The target is a bacterial methionyl/leucyl tRNA synthetase domain-containing protein.

Target sequence: MEVRNCKGCGRLFNYLGGPPLCPACVADLEKKFVEVKEYIRNNPQASVNQVSEDNDVSTKQIKQWIREERLAFTDDSPVGIECENCGAMIKTGRFCDACKSKLQNNLMSAIDKPKKVEPKKPVRDGERMRFLEK

Starting minibinder sequence: SEIDFLVEILLFALVGYGRGQPDEESYYDFRDIGRKYGLEITKENFLRFIRSLKNYLKKGKSFEEIVKLLFKFYKEVKRSQ

Computed backbone of the complex, before any changes:
């Protein structure tokens, strides 16, 4: 059992894991989430700044809910958040599909190519293998 | 899926490394990513992985070596379920 200061109110509380917030601040935050969700339903074109100001919730917190995929902007909305790797606009999550796909390709290539190649030129088709059974 | 989980974990960790992270507060981000895929990442799993990953990156370990570390982390998370 670890005693920590709540980052919401500054009071000491018994930290059992999860966010660095006491139970009261967690409950307050969940109430704010419900309010924000209702606000966005009624104001689908609102910016993150507008949502923040009108609901008295930090832009950081709103972005966290979007990263957690609890909130999303519509695909046609002119607003969104930035991919944490490349800065491209996304409507939910942390990373855009392009960044995730690039890393996935590199990871799959590392699984399929156990033997090191020392090229002056890019690898060719004959070196691609799929992992099919695991 | 397993691959989607590993991609998000590694991408988050690599982006954070360039910014002087992950730190202890980053555990909550790892935990959130794990829960998205039905996995509970313990603080012990997280600390062991992050300390090892930072050391590998500092020493210039190959991507293949980092992938092996990533799969070791995954096995430890699965064992802790």
């Amino acid at each position: 059992m670890e005693v920590r200061n709540c980052k919401g109110c500054g009071r000491l509380f018994n930290y059992l894991g999860g966010p660095p917030l006491c139970p009261a601040c967690v409950a307050d935050l969940e109430k704010k989430f419900v309010e924000v969700k209702e606000y966005i339903r009624n104001n689908p074109q609102a910016s993150v700044n507008q949502v923040s100001e009108d609901n008295d919730v930090s832009t950081k917190q709103i972005k966290q809910w979007i990263r957690e995929e609890r909130l999303a902007f519509t695909d046609d909305s002119p607003v969104g958040i930035e991919c944490e790797n490349c800065g491209a606009m996304i409507k939910t999550g942390r990373f855009c599909d392009a960044c995730k796909s690039k890393l996935q390709n590199n990871l799959m290539s590392a699984i399929d190519k156990p033997k090191k190649v020392e090229p002056k030129k890019p690898v060719r088709d004959g070196e691609r293998m799929r992992f099919l059974e695991k | 899926s397993e691959i989607d989980f590993l991609v998000e974990i590694l991408l988050f960790a690599l982006v954070g490394y360039g910014r002087g992270q992950p730190d202890e507060e980053s555990y909550y981000d790892f935990r959130d990513i794990g829960r998205k895929y039905g996995l509970e990442i313990t603080k012990e799993n997280f600390l062991r992985f992050i300390r090892s990953l930072k050391n590998y990156l500092k020493k210039g370990k190959s991507f293949e070596e980092i992938v092996k570390l990533l799969f070791k982390f995954y096995k430890e998370v699965k064992r802790s379920q």

All structures and binding changes here are a computational model's predictions, not measurements.

The first design mutates the binder's first helix with p.Glu8Gln and p.Phe12Tyr. Glu8 forms a salt bridge with target Lys100, while Phe12 rests against target Arg94 and Phe95. The predicted binding call is a large loss against the start. The model cannot place this variant confidently, and either the missing charge or the added hydroxyl could be responsible.

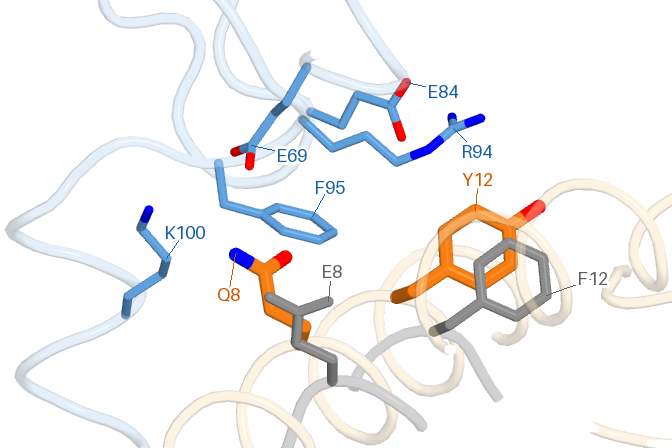
Binder mutations p.Glu8Gln and p.Phe12Tyr, old side chains gray and new ones orange, with target Arg94, Phe95 and Lys100 in blue. Dashes in these pictures mark polar contacts in a single prediction; the discussion ignores those that don't recur across predictions.

Next come p.Val7Met and p.Leu11Arg. Both original residues touch target Lys100 and Leu103, and Leu11 also reaches target Asn85, Phe95 and Cys99. What happens to predicted binding is that it drops sharply. No reliable pose emerges, plausibly because arginine brings charge into a largely nonpolar patch.

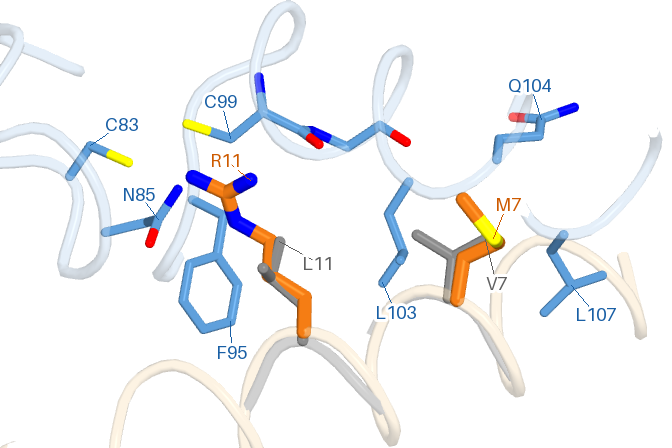
Mutations p.Val7Met and p.Leu11Arg with target Phe95, Lys100 and Leu103.

Mutations p.Val15Asp and p.Arg19Lys replace a valine touching target Asn85 and an arginine hydrogen-bonded to the backbone of target Glu84. Our model suggests that the pair greatly hinders recognition. The binder's placement is uncertain, but aspartate may repel that glutamate, and the shorter lysine may miss the bond.

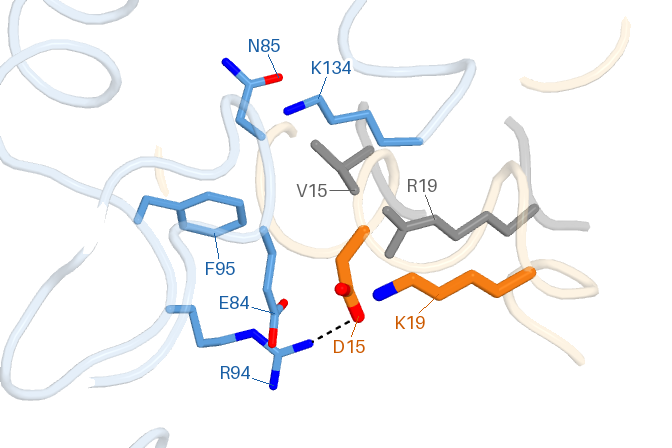
Mutations p.Val15Asp and p.Arg19Lys with target Glu84 and Asn85.

With p.Asp29Glu and p.Phe63Lys, the binder changes a salt-bridge partner of target Arg94 and a ring lying against target Leu103, Asn106, Leu107 and Ala110. The modelled interaction roughly keeps the strength of the start. Glutamate preserves the bridge, while lysine only grazes the target. New packing elsewhere, including binder Leu70 against target Leu107, may compensate.

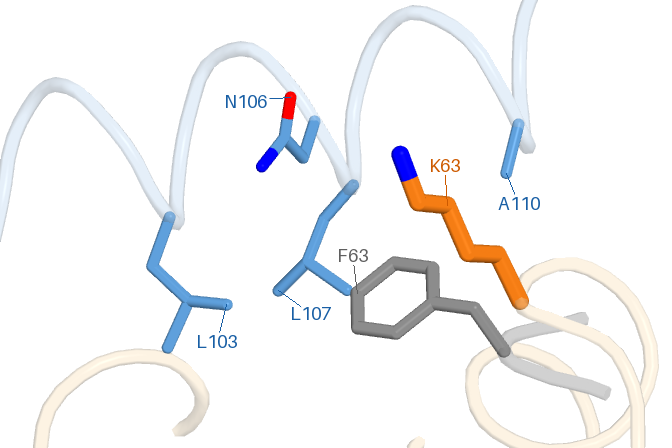
Mutation p.Phe63Lys with target Leu103, Asn106, Leu107 and Ala110.

Another design combines p.Ile3Val, at a contact with target Gln104 and Met108, and p.Arg19Met, at the hydrogen bond to target Glu84. The computed call is a loss. There is no dependable pose, though valine offers less packing surface and methionine's side chain cannot donate that bond.

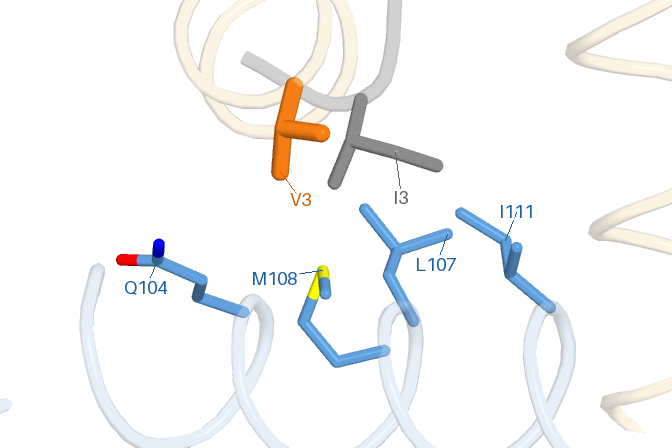
Mutation p.Ile3Val with target Gln104 and Met108.

Now take p.Tyr28Arg and p.Glu64Asp. Binder Tyr28 packs against and hydrogen-bonds to target Tyr15, while Glu64 brushes target Ala110 and Lys113. Predicted binding stays about where it was. Arg28 finds no steady partner and Asp64 remains peripheral, suggesting that the tyrosine's contacts are dispensable.

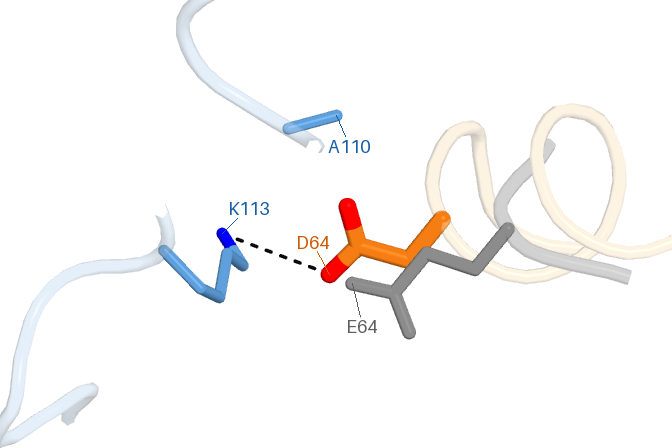
Mutation p.Glu64Asp with target Ala110 and Lys113.

The pair p.Leu11Ile and p.Glu25Ile alters the leucine beside target Phe95 and Leu103 and a glutamate bridging to target Arg4. Our model suggests that recognition suffers badly. With no trustworthy pose, the cost of isoleucine's different branching cannot be separated from that of the lost charge.

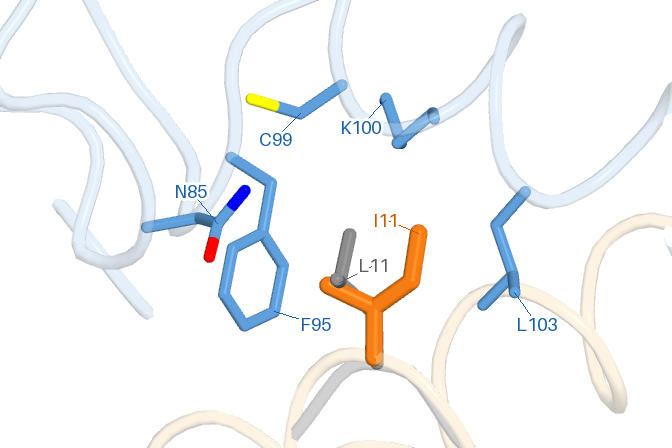
Mutation p.Leu11Ile with target Phe95, Cys99 and Leu103.

Mutations p.Phe12Thr and p.Tyr28Leu remove two binder rings, one against target Arg94 and Phe95, the other against target Tyr15. The predicted interaction gains strength over the start, making this the best design so far, and both mutations carry forward. Thr12 touches and hydrogen-bonds to target Arg94, Leu28 has no steady contact, and binder Asp29 gains a salt bridge to target Arg67. A small polar residue may suit target Arg94 better than a ring, though neither mutation is tested alone.

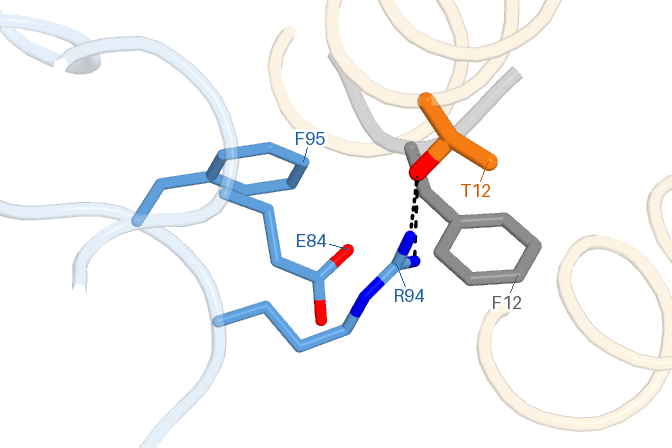
Mutation p.Phe12Thr with target Arg94 and Phe95.

On that background, p.Leu11His and p.Val15Trp change the leucine against target Phe95 and Leu103 and the valine against target Glu84 and Asn85. The predicted call is a heavy loss. The model settles on no clear arrangement. Histidine may be too polar here, or tryptophan too bulky.

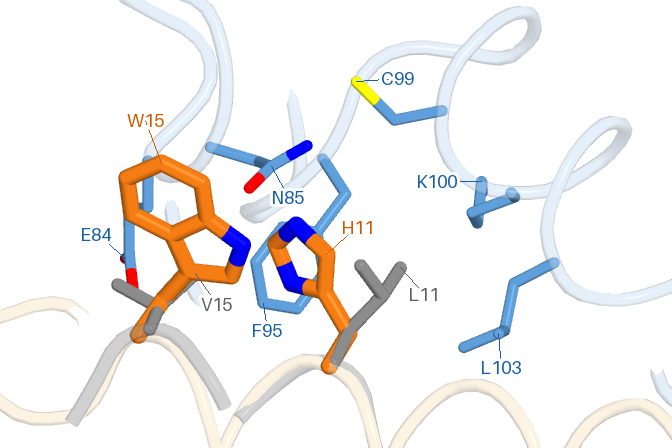
Mutations p.Leu11His and p.Val15Trp with target Asn85, Phe95 and Leu103.

Next are p.Val7Gln and p.Ile33Trp. Binder Val7 nestles against target Lys100, Leu103 and Gln104, whereas Ile33 hardly reaches target Arg94. What happens to computed binding is that it falls steeply. No pose is convincing, perhaps because glutamine buries a polar group or tryptophan crowds its neighbours.

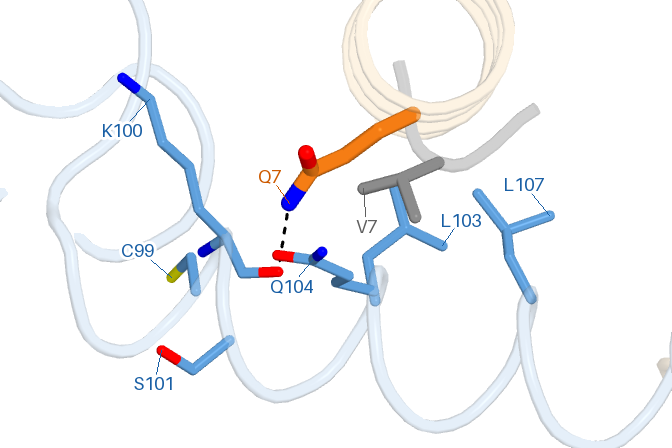
Mutation p.Val7Gln with target Lys100, Leu103 and Gln104.

Combining p.Leu11Ile and p.Phe63Lys changes two binder residues that both touch target Leu103. Our model suggests that this strongly hinders recognition. The pose shifts: Ile11 retains target Phe95 but loses target Asn85, Lys100 and Leu103, and Lys63 approaches the like charge of target Lys121. Since Lys63 was tolerated earlier and both Ile11 designs fare poorly, leucine's shape probably matters.

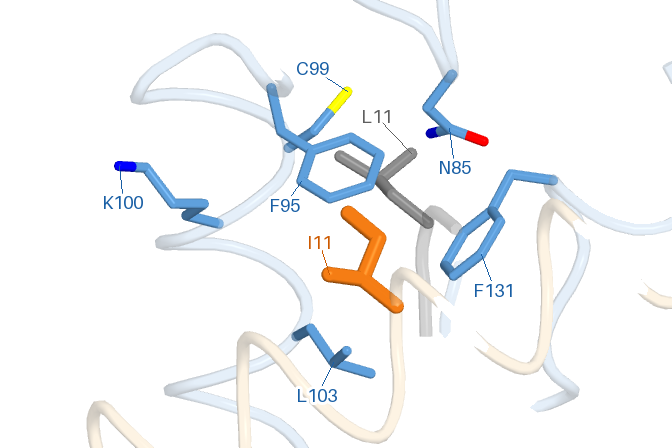
Mutation p.Leu11Ile with target Asn85, Phe95 and Leu103.

Mutations p.Gly18Lys and p.Arg31Leu replace a binder glycine with no steady contact and an arginine that skims target Tyr15 and Gly18. The modelled interaction gains strength over the best design so far, and both mutations are kept. Binder Lys18 still has no steady partner, but Leu31 settles against target Gly18. A nonpolar side chain may fit this loop better, although the lysine could contribute indirectly.

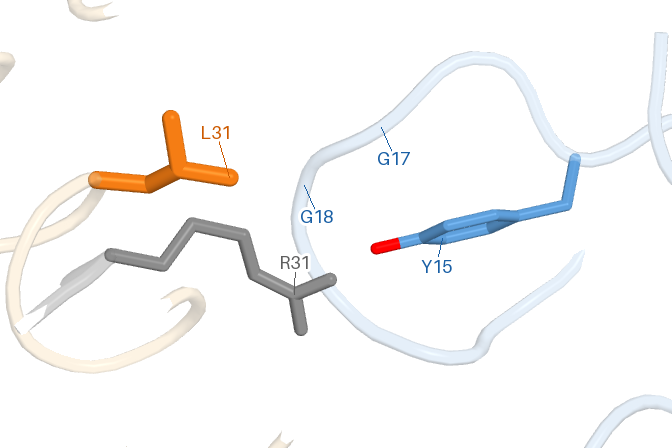
Mutation p.Arg31Leu with target Tyr15, Gly17 and Gly18.

Then come p.Leu28Tyr and p.Asp32Val. Binder Leu28 lightly touches the target's Gly18 to Pro20 loop, and Asp32 sits near the like charge of target Glu68. The computed call is essentially no change, so neither is retained. Tyr28 meets target Gly18 and Pro19 and hydrogen-bonds to target Glu68, while Val32 has no stable partner. Binder Leu31 loses its loop contact, possibly cancelling any benefit.

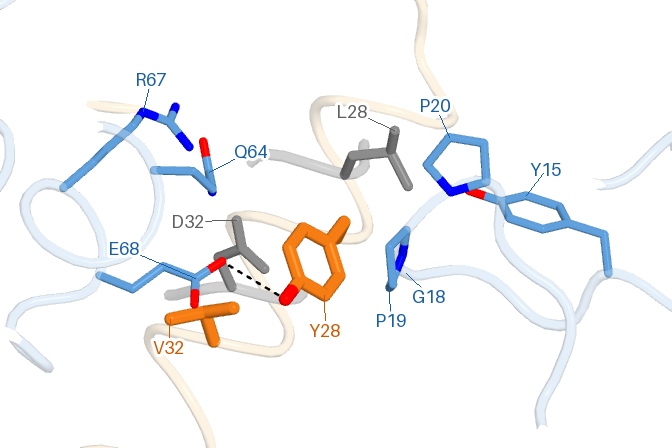
Mutations p.Leu28Tyr and p.Asp32Val with target Gly18, Pro19 and Glu68.

The pair p.Leu11Glu and p.Asp29Glu changes the leucine against target Phe95 and Leu103 and the aspartate bridging target Arg67 and Arg94. Predicted binding goes far down, and no reliable pose remains. Burying a charge at binder position 11 is the likelier cause, since Glu29 was tolerated in an earlier design.

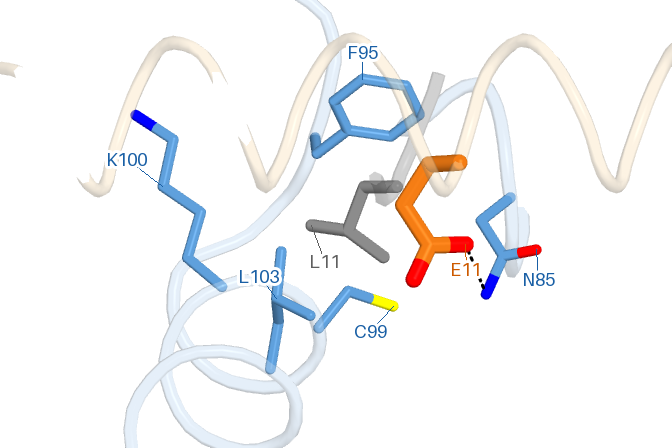
Mutation p.Leu11Glu with target Phe95, Lys100 and Leu103.

With p.Val15Tyr and p.Asp32His, the binder swaps the valine against target Glu84 and Asn85 and the aspartate near target Glu68. Our model suggests that this hinders recognition. Tyr15 keeps only target Glu84, and His32 touches target Glu68. Binder Arg19 loses its hydrogen bond, and binder Asp29 and Leu31 lose packing, so the larger side chains may unsettle their surroundings.

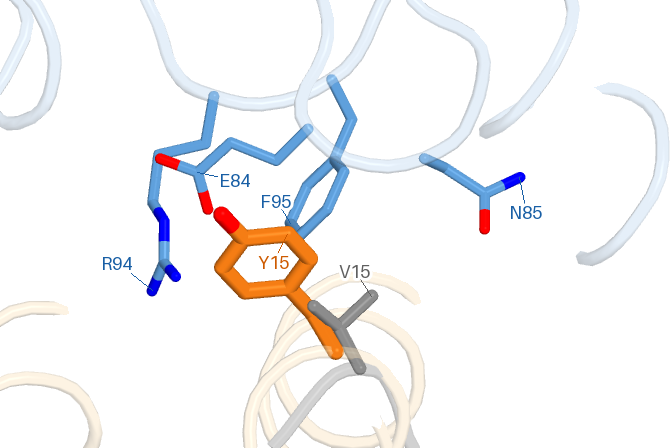
Mutation p.Val15Tyr with target Glu84 and Asn85.

Mutations p.Leu31Phe and p.Asp32Val replace the leucine on target Gly18 and that same aspartate near target Glu68. The predicted interaction gains strength over the best design so far, and both carry forward. Phe31 spans target Gly18 and Pro19, Val32 rests against target Glu68, and binder Tyr27 hydrogen-bonds to the backbone of target Gly18. Aromatic rings pack well on proline, and valine removes a likely repulsion. Val32 brought no net gain alongside Tyr28, so the ring or the combination may be what counts.

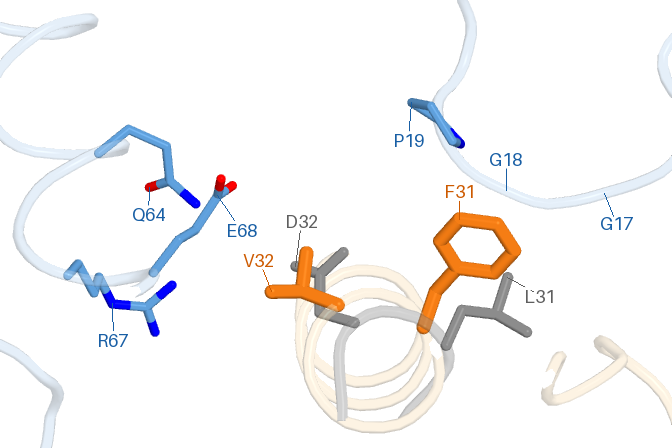
Mutations p.Leu31Phe and p.Asp32Val with target Gly18, Pro19 and Glu68.

Next, p.Phe31Met and p.Tyr74Phe change that ring on target Gly18 and Pro19 and a tyrosine with no steady target contact. The predicted binding call is a loss. Met31 keeps target Gly18 but not Pro19, binder Tyr27 loses its hydrogen bond, and binder Phe74 remains unengaged. This supports a role for the ring at 31, without excluding an effect from position 74.

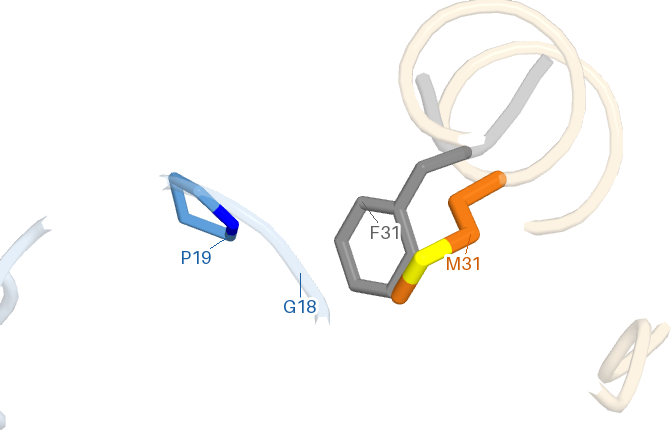
Mutation p.Phe31Met with target Gly18 and Pro19.

The pair p.Leu6Tyr and p.Phe63Ile alters a leucine grazing target Leu107 and the ring lying along the target helix from Leu103 to Ala110. Computed binding more or less stays put. Tyr6 remains marginal, and Ile63 holds only target Leu107 and Ala110. New packing, such as binder Val67 against target Ile111, may offset the lost contacts.

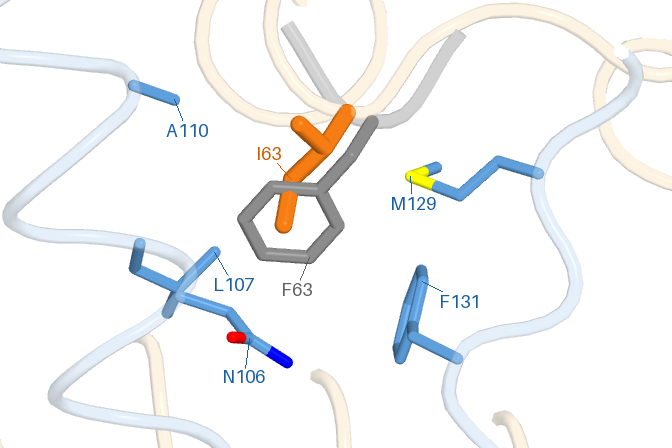
Mutation p.Phe63Ile with target Asn106, Leu107 and Ala110.

The best design overall carries p.Phe12Thr, p.Gly18Lys, p.Tyr28Leu, p.Arg31Phe and p.Asp32Val. It has a confidently modelled interface and is predicted to bind far better than the start.

Final sequence: SEIDFLVEILLTALVGYKRGQPDEESYLDFFVIGRKYGLEITKENFLRFIRSLKNYLKKGKSFEEIVKLLFKFYKEVKRSQ

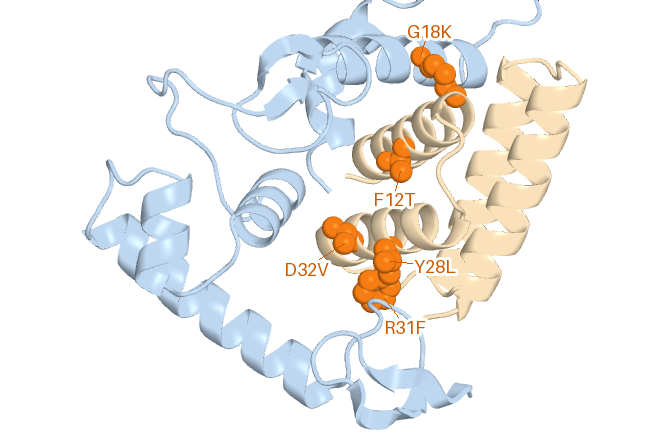
The final complex, target pale blue and binder pale orange, with side chains that differ from the start as orange spheres.

Against this target, the predictions favor a nonpolar face on the binder's first helix, with Ile3, Val7 and especially Leu11 meeting target Phe95 and the helix around Leu103. Every design replacing Leu11 fares far worse, though each carries a second mutation. Nearby, they favor a small hydrogen-bonding residue at binder position 12, a compact Val15, and Arg19 reaching the backbone of target Glu84.

On the binder's second helix, the preferred pattern is an acid at 29 for target Arg67 and Arg94, an aromatic ring at 31 for target Gly18 and Pro19, and a small uncharged residue at 32 beside target Glu68. The binder's fourth helix adds nonpolar packing through Phe63, Val67 and Phe71, although position 63, like 28, can tolerate change. The predictions argue against charge or altered shape at binder position 11, longer side chains at 7, and acidic or bulky ones at 15.